Q: The target is a DUF124 domain-containing protein from Penicillium: MPQGTGTLTSDKGRVLGQFEVEGAQYIFVGNLTGFGQSFSIPNADVTYDAADQLHKESEGFEELPMEKDQIELRLKNGVAITGGFDMPFSDSEVKKGTIVGGGGKWLKL

The starting binder is a nanobody: QVQLVESGGGLVQAEGSLRLSCLVSGDDLSNRVMGWYRQAPGKQREFVARIGSSGNTTYADSVRGRFTISKDNSKKTLYLQMGSLQPEDTAVYYCRLLSADSYWGQGTQVTVSS

Predicted complex (target, then binder):
């Protein structure tokens, strides 16, 4: 299964990722709803079946109860972005946090 | 087709160690994102550890410093070395290979007695 590597950040729910996928650079731009804390994933992976899943049309996020140490952010088309946070959340920060919506899209550079 | 088979579970006393193995058939482990999850009786399945495509590792806070995830691509095997085991680590441990379809093993029981 194809893999890409890069970074993912969220600034109060505004998501920006940059990945190297099959020798090309891709930007992921999106928004989260339901979890407004900022985070950074300095060593992120993107997992997909075919590169055309990384497309310009917006794809919704599946629901994700937030965890302290890591994220598995799945798009409804099956693409997954995973990794560990550079600074883990506290219990209180994640207790009521669930990504319940939002989405993003890909721009191939 | 991809299959994941866990082994290495068992009964161990507190402060003991176990090494879990997950044999992968039908796929190559190179550049795969893989991990371990666990489910204690009456609880939801929870994340334990992940190894990313470049070899980077991520651990749940409850196991950091005690557990080590690794893989051996030539043996097509993912490992979880568990040290300083406590009764709270008692669970069925599942191997996972992350893809669009996600693959899970059948699980191996780990029981830590006080």
């Amino acid at each position: 299964m194809p893999q890409g590597t890069g970074t993912l950040t969220s600034d109060k729910g505004r998501v920006l990722g940059q990945f190297e996928v099959e020798g090309a650079q891709y930007i992921f731009v999106g928004n989260l709803t339901g979890f407004g804390q900022s985070f950074s994933i300095p060593n992120a992976d993107v997992t997909y079946d075919a590169a055309d899943q990384l497309h310009k049309e917006s794809e919704g996020f599946e629901e994700l109860p937030m965890e302290k140490d890591q994220i598995e952010l799945r798009l409804k088309n099956g693409v997954a972005i995973t990794g560990g946070f550079d600074m883990p959340f506290s219990d209180s920060e994640v207790k009521k946090g669930t990504i319940v919506g939002g989405g993003g899209k890909w721009l191939k550079l | 087709q991809v299959q994941l088979v866990e082994s290495g579970g068992g009964l161990v006393q507190a402060e003991g160690s176990l090494r879990l193995s997950c044999l992968v058939s039908g796929d190559d482990l190179s550049n795969r994102v893989m991990g371990w999850y666990r489910q204690a009786p009456g609880k939801q399945r929870e994340f334990v550890a992940r190894i990313g495509s470049s070899g980077n590792t991520t651990y749940a806070d409850s196991v950091r410093g005690r557990f080590t995830i690794s893989k051996d691509n030539s043996k097509k095997t993912l490992y979880l070395q568990m040290g300083s085991l406590q009764p709270e680590d008692t669970a069925v441990y599942y191997c996972r290979l992350l893809s669009a379809d996600s693959y899970w093993g059948q699980g191996t029981q780990v029981t830590v007695s006080s």

How does it sit on the target?

A: Every structure and binding effect discussed here is computed, not measured. Numbering is sequential along each chain, not by an antibody scheme.

The nanobody lies across several target strands and neighbouring loops. CDR1 meets the target's Met1, Gln3 and Asp45. In CDR2, Ser53 hydrogen-bonds to target Asp45, and Arg50 to target Gln70 and the Gly83 backbone. CDR3 pairs Arg96 with target Glu72 and makes backbone hydrogen bonds to target Arg74. The framework reaches the target's Lys68, Asp69 and Gln70.

Q: Any binding penalty from mutating the binder with Val33→Tyr/Gly52→Tyr/Ser99→Asp?

A: Yes, a predicted penalty. Val33 rests against target Asp45, Gly52 grazes the same residue, and the Ser99 backbone bonds to target Arg74. The mutant cannot be placed reliably, so its contacts are unknown. Two large rings may crowd the space around Asp45. The starting design remains the incumbent, the base for the next mutant.

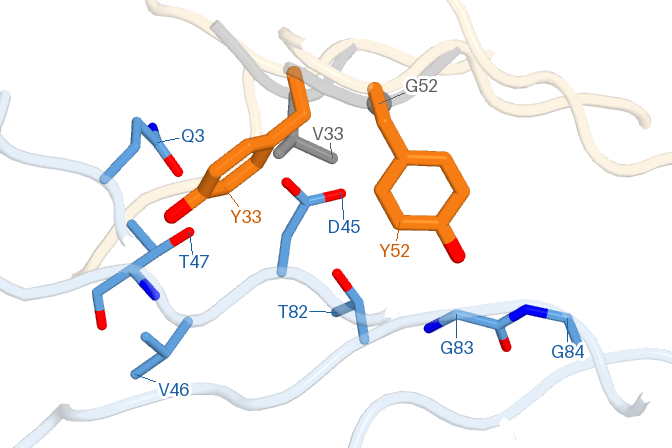
Val33→Tyr and Gly52→Tyr overlaid on the earlier pose, with old side chains gray, new ones orange and target residues, including Asp45 and Thr82, blue. Here and below, any dashes link polar atoms that lie close in one sampled model; the text counts only contacts that most of the models share.

Q: What's the effect of Asn31→Leu/Arg32→Ile/Leu98→His on binding?

A: Negative, by prediction. In the incumbent, the Asn31 backbone bonds to target Gln3, Arg32 bonds to the backbone of target Met1, and Leu98 leans on target Glu72 and Thr82. No dependable pose emerges for the mutant, and none of the three mutations can be singled out.

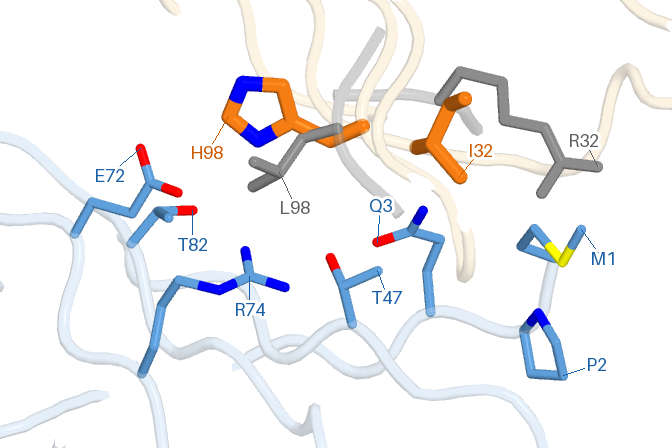
Leu98→His and Arg32→Ile overlaid on the earlier pose, near target Met1, Glu72 and Thr82.

Q: Would Ser53→Tyr/Ser54→Asn/Leu98→Pro/Tyr103→Phe be considered affinity-maturing?

A: No, it erodes predicted affinity and leaves the pose uncertain. Ser53 holds target Asp45 through both backbone and side chain, whereas Ser54 only brushes it and Tyr103 has no lasting contact. Tyrosine may be too long to replace Ser53, and proline may distort CDR3 where Leu98 meets the target.

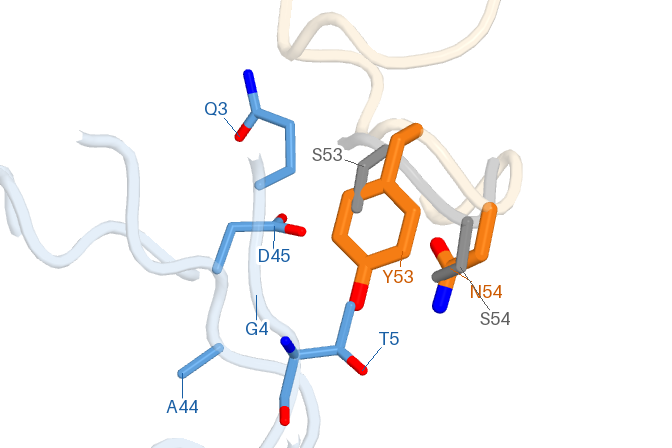
Ser53→Tyr and Ser54→Asn superimposed on the earlier pose, beside target Gln3 and Asp45.

Q: Does Arg32→Leu/Thr58→Ser/Ala100→Asn carry a binding penalty?

A: Yes, a computed one. Leucine cannot reproduce Arg32's side-chain hydrogen bond to target Met1, and serine trims a methyl from Thr58, which lies against target Gly84. Ala100 bonds to target Arg74 through its backbone, which asparagine could in principle preserve. Without a trustworthy pose, the cause stays open.

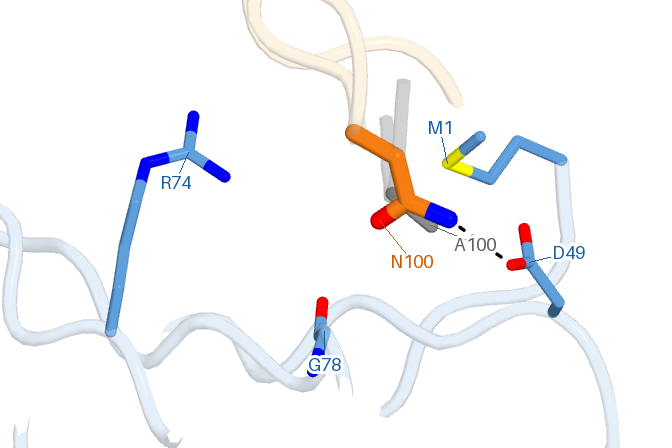
Ala100→Asn with target Asp49, Arg74 and Gly78.

Q: How does Ser54→Asn/Thr58→Asn/Asp101→Pro affect binding?

A: Negatively, as modelled. Of the three original residues, only Thr58 has a substantial contact, with target Gly84. The mutant has no reliable placement, and the old contacts explain little. Proline restricts the backbone, so it might reshape CDR3 even from a position away from the target.

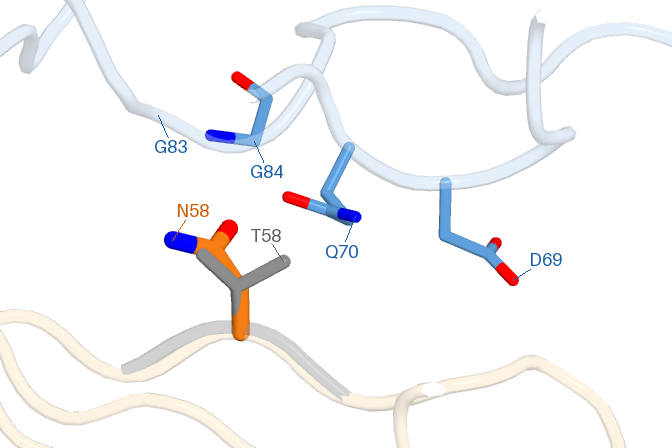
Thr58→Asn overlaid on the earlier pose, near target Gly83 and Gly84.

Q: Does Gly52→Leu/Ser54→Arg/Tyr59→Phe mature affinity?

A: No, expected affinity falls. Gly52 and Ser54 skim target Asp45, and Tyr59 skims target Asp69, so there is little direct contact to lose. The mutant's pose is unresolved. Both mutants that enlarge Gly52 fare worse, which may mean that space is tight there, though neither isolates it.

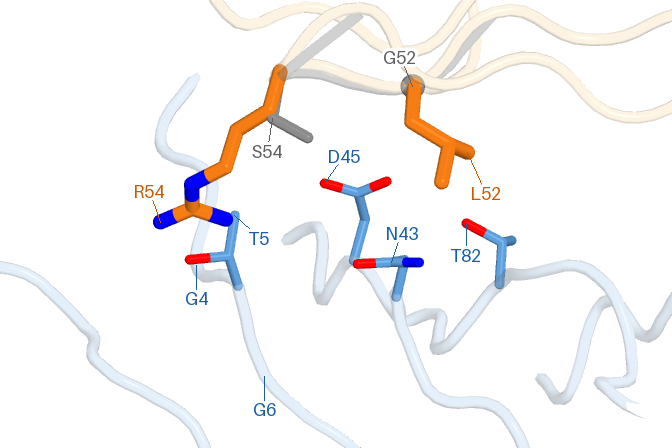
Gly52→Leu and Ser54→Arg superimposed on the earlier pose, by target Asn43, Asp45 and Thr82.

Q: Any penalty from Arg32→His alone?

A: Yes, predicted binding suffers. Arg32 lies along target Met1 and bonds to its backbone. The shorter histidine may cover that end of the target less well, but there is no convincing pose to confirm this.

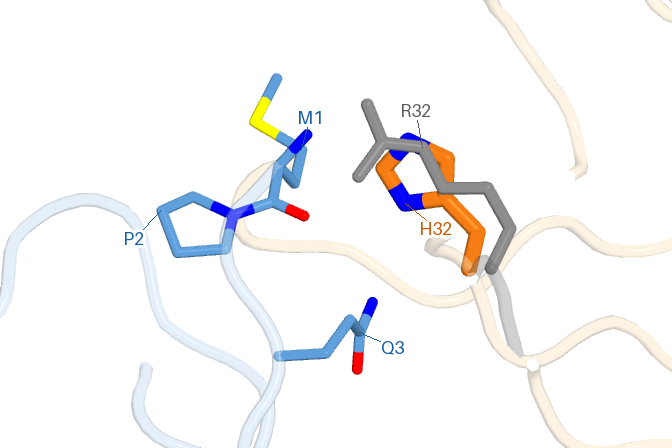
Arg32→His overlaid on the earlier pose, with target Met1, Pro2 and Gln3.

Q: What's the effect of Ser54→Asn/Leu98→Val/Ala100→Ser?

A: Positive, by prediction, and this mutant becomes the incumbent. Ser100 keeps the backbone bond to target Arg74, adds a hydrogen bond to target Asp49 and settles against target Gly78. A small hydroxyl plausibly suits that nearby carboxylate. Val98 stays against target Glu72 but loses Thr82, and Asn54 shifts a faint contact from target Asp45 to Asn43.

Elsewhere, binder Tyr37 gains a hydrogen bond to target Gln70, while Arg50 trades its own bond there for a salt bridge with target Asp45 and a bond to Thr82. The three mutations share the credit.

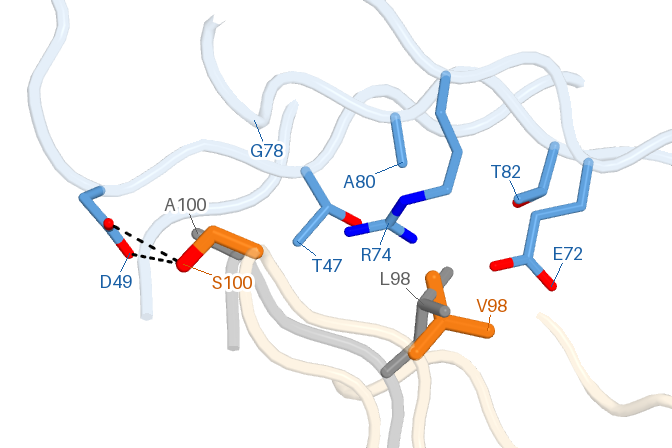
Leu98→Val and Ala100→Ser with target Asp49, Glu72, Arg74 and Gly78.

Q: Would Arg32→Trp/Asn56→Tyr/Asp101→Gln/Ser102→Trp count as affinity-maturing?

A: Yes, it matures predicted affinity, and all four mutations carry forward. Ser102 has no stable contact, but Trp102 lies against target Glu72 and Arg74, and aromatic rings generally pair well with arginine. Tyr56 keeps the contact with target Asn43, and Gln101 stays at the fringe of target Arg74. Trp32 only grazes target Met1 and Gln3, so Arg32's hydrogen bond appears dispensable here.

Binder Leu97 also reaches target Met1, Thr58 loses a contact with target Asp69, and Arg50 switches its bonding back to target Gln70. Added aromatic surface may explain the gain, but no mutation is isolated.

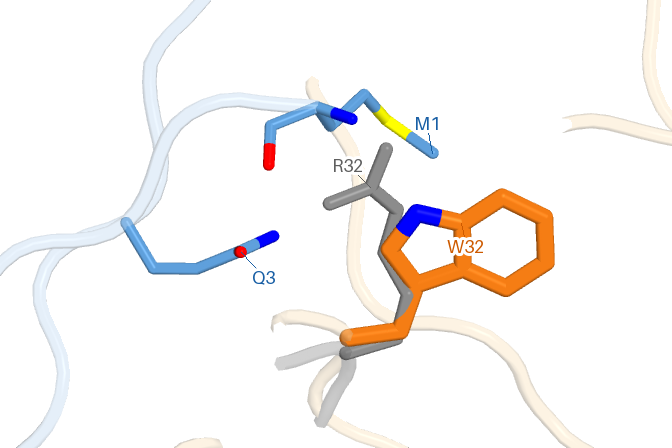
Arg32→Trp beside target Met1 and Gln3.

Q: Any binding penalty from Arg50→Asn/Tyr56→Val/Ser99→Gly?

A: Yes, a large predicted one, with no credible pose. Arg50 spans target Gln70, Thr82 and Gly83, a reach that asparagine probably cannot match. Valine also removes the ring beside target Asn43, and glycine may loosen CDR3 where Ser99 meets target Met1 and Arg74.

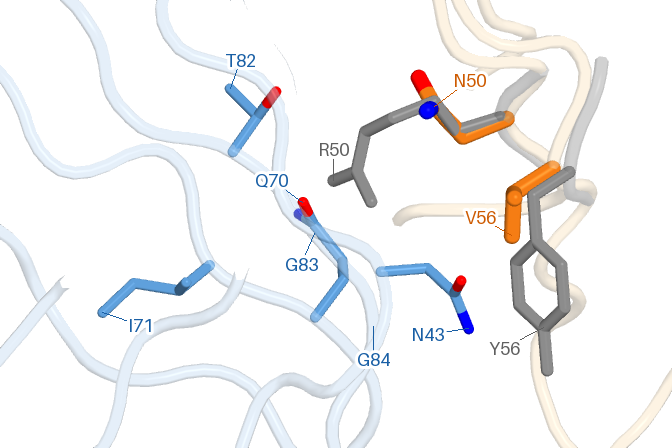
Arg50→Asn and Tyr56→Val overlaid on the earlier pose, near target Asn43, Gln70 and Gly83.

Q: A verdict on the effect of Ser99→Arg?

A: Negative, as computed. Arg99 still touches target Met1 but loses serine's backbone bond to target Arg74, so a side-chain swap can cost a main-chain contact, perhaps because its bulk shifts the loop. Binder Arg64 also loses its salt bridge with target Asp69. Arg50 again trades its bond with target Gln70 for Asp45 and Thr82, and Ser53 gains a bond to target Gln3, evidently without compensating.

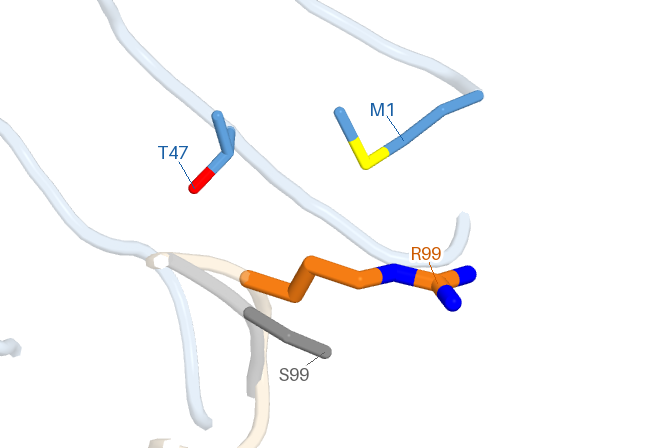
Ser99→Arg with target Met1 and Thr47.

Q: Is Thr58→Asn an affinity-maturing change?

A: Yes, modelled affinity rises, making this the incumbent. Threonine simply rests against target Gly84, whereas asparagine also hydrogen-bonds to its backbone. Glycine offers only main-chain polar groups, and an amide seems well suited to reaching them.

The same mutation appears in the unfavorable Ser54→Asn/Thr58→Asn/Asp101→Pro mutant. That casts suspicion on the proline, although the surrounding sequence also differs.

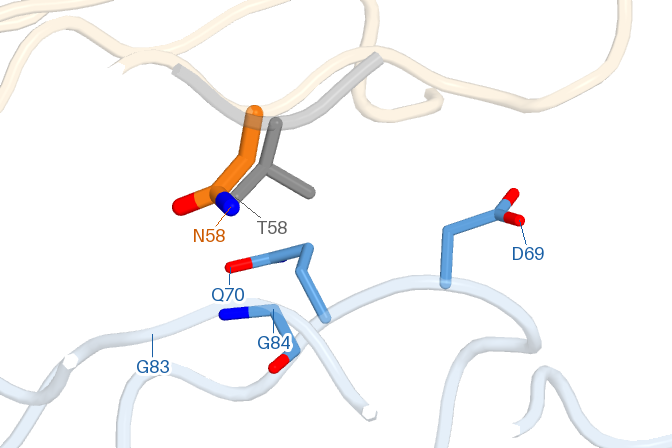
Thr58→Asn with target Asp69, Gln70, Gly83 and Gly84.

Q: Is there a penalty for Arg50→Lys/Tyr56→His/Leu97→Val/Ser99→Leu?

A: Yes, a heavy one is predicted. Lysine keeps the charge but lacks the branched guanidinium of Arg50, which bonds to both target Gln70 and the Gly83 backbone. Charge alone may be insufficient. However, Tyr56 touches target Asn43, Leu97 and Ser99 touch target Met1, and the mutant's pose is too uncertain to divide the blame.

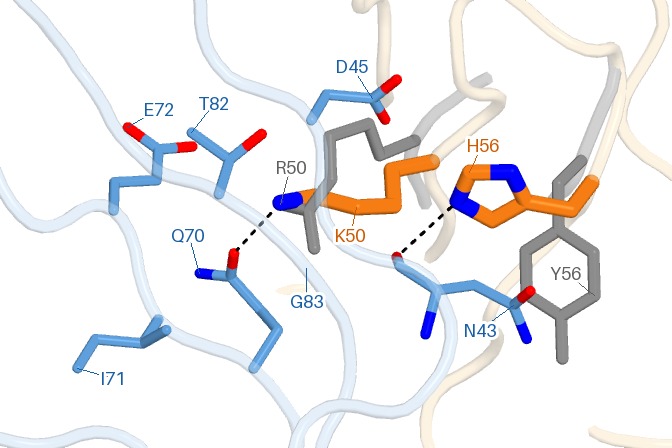
Arg50→Lys and Tyr56→His with target Asn43, Gln70, Thr82 and Gly83.

Q: Briefly, what does Asn31→Pro/Trp32→Phe/Ser53→Arg do to binding?

A: The predicted effect is strongly negative. In the incumbent, Asn31 and Ser53 lie against target Gln3, Trp32 rests on target Met1, and Ser53 bonds to target Asp45. Arginine could complement that acid but may not fit where serine does, and proline may bend CDR1. The mutant cannot be positioned well enough to tell.

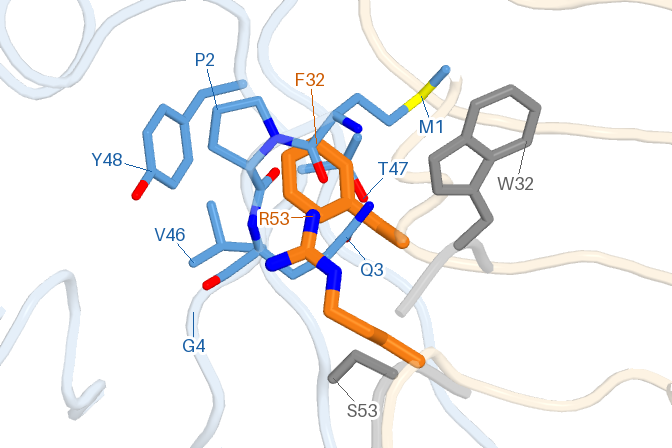
Trp32→Phe and Ser53→Arg superimposed on the earlier pose, near target Met1, Gln3 and Thr47.

Q: Would Arg50→Ser/Ser99→Phe/Gln101→Glu mature affinity?

A: No, it sharply erodes computed affinity, and no clear pose remains. Serine is probably too short for Arg50's contacts, while phenylalanine adds bulk at position 99, where arginine alone is unfavorable. Gln101 only brushes target Arg74, making it a less obvious cause.

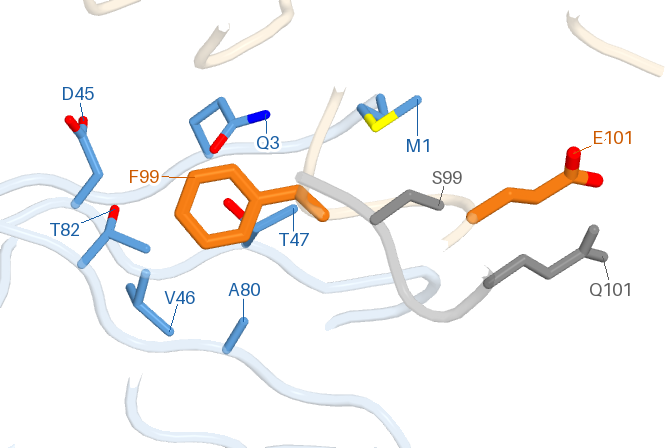
Ser99→Phe and Gln101→Glu overlaid on the earlier pose, with target Met1, Asp45 and Thr47.

Q: Any binding penalty from Trp32→Tyr/Val33→Pro/Arg96→Leu/Ser100→Asn?

A: Yes, a predicted penalty, and the nanobody sits differently. Pro33 meets target Asp86 and Met87 instead of Asp45. Leu96 gives up the salt bridge with target Glu72 and merely grazes Met87. Tyr32 and Asn100 find no consistent partners, losing target Met1 and the Asp49, Arg74 and Gly78 patch, respectively. Removing several anchors together may be what dislodges the pose.

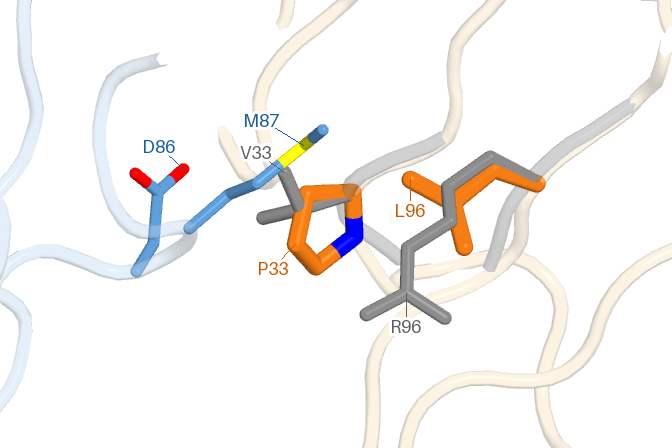
Val33→Pro and Arg96→Leu near target Asp86 and Met87, with the old binder overlaid on the new pose.

Q: Which design is best overall?

A: The incumbent after Thr58→Asn: QVQLVESGGGLVQAEGSLRLSCLVSGDDLSNWVMGWYRQAPGKQREFVARIGSNGYTNYADSVRGRFTISKDNSKKTLYLQMGSLQPEDTAVYYCRLVSSQWYWGQGTQVTVSS

It carries Arg32→Trp/Ser54→Asn/Asn56→Tyr/Thr58→Asn/Leu98→Val/Ala100→Ser/Asp101→Gln/Ser102→Trp. Its predicted binding is far better than the starting design's, with moderate confidence in the interface.

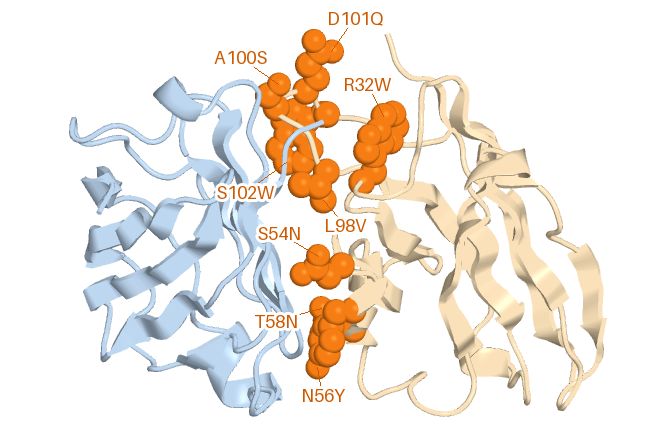
The final complex, with the target pale blue, the binder pale orange and side chains that differ from the start as orange spheres.

Q: What does this target want from a binder?

A: The predictions favor a polar core: Arg50 reaching target Gln70 and Gly83, a small hydroxyl at 53 for target Asp45, and Arg96 opposite target Glu72. They also favor serines at 99 and 100, whose backbones engage target Arg74, with Ser100 reaching target Asp49, and an amide at 58 for the backbone of target Gly84.

Around that core, the favored design sets Trp32 against target Met1, Tyr56 against target Asn43 and Trp102 against target Arg74, and keeps framework Tyr37 and Phe47 at target Gln70.

The predictions disfavor histidine at 32 and arginine at 99, which, like the benefit of Asn58, rest on single mutations. More tentatively, since the evidence comes from combined mutations, they favor avoiding replacements for Arg50, bulk at 52 or 53, and new prolines in the binding loops.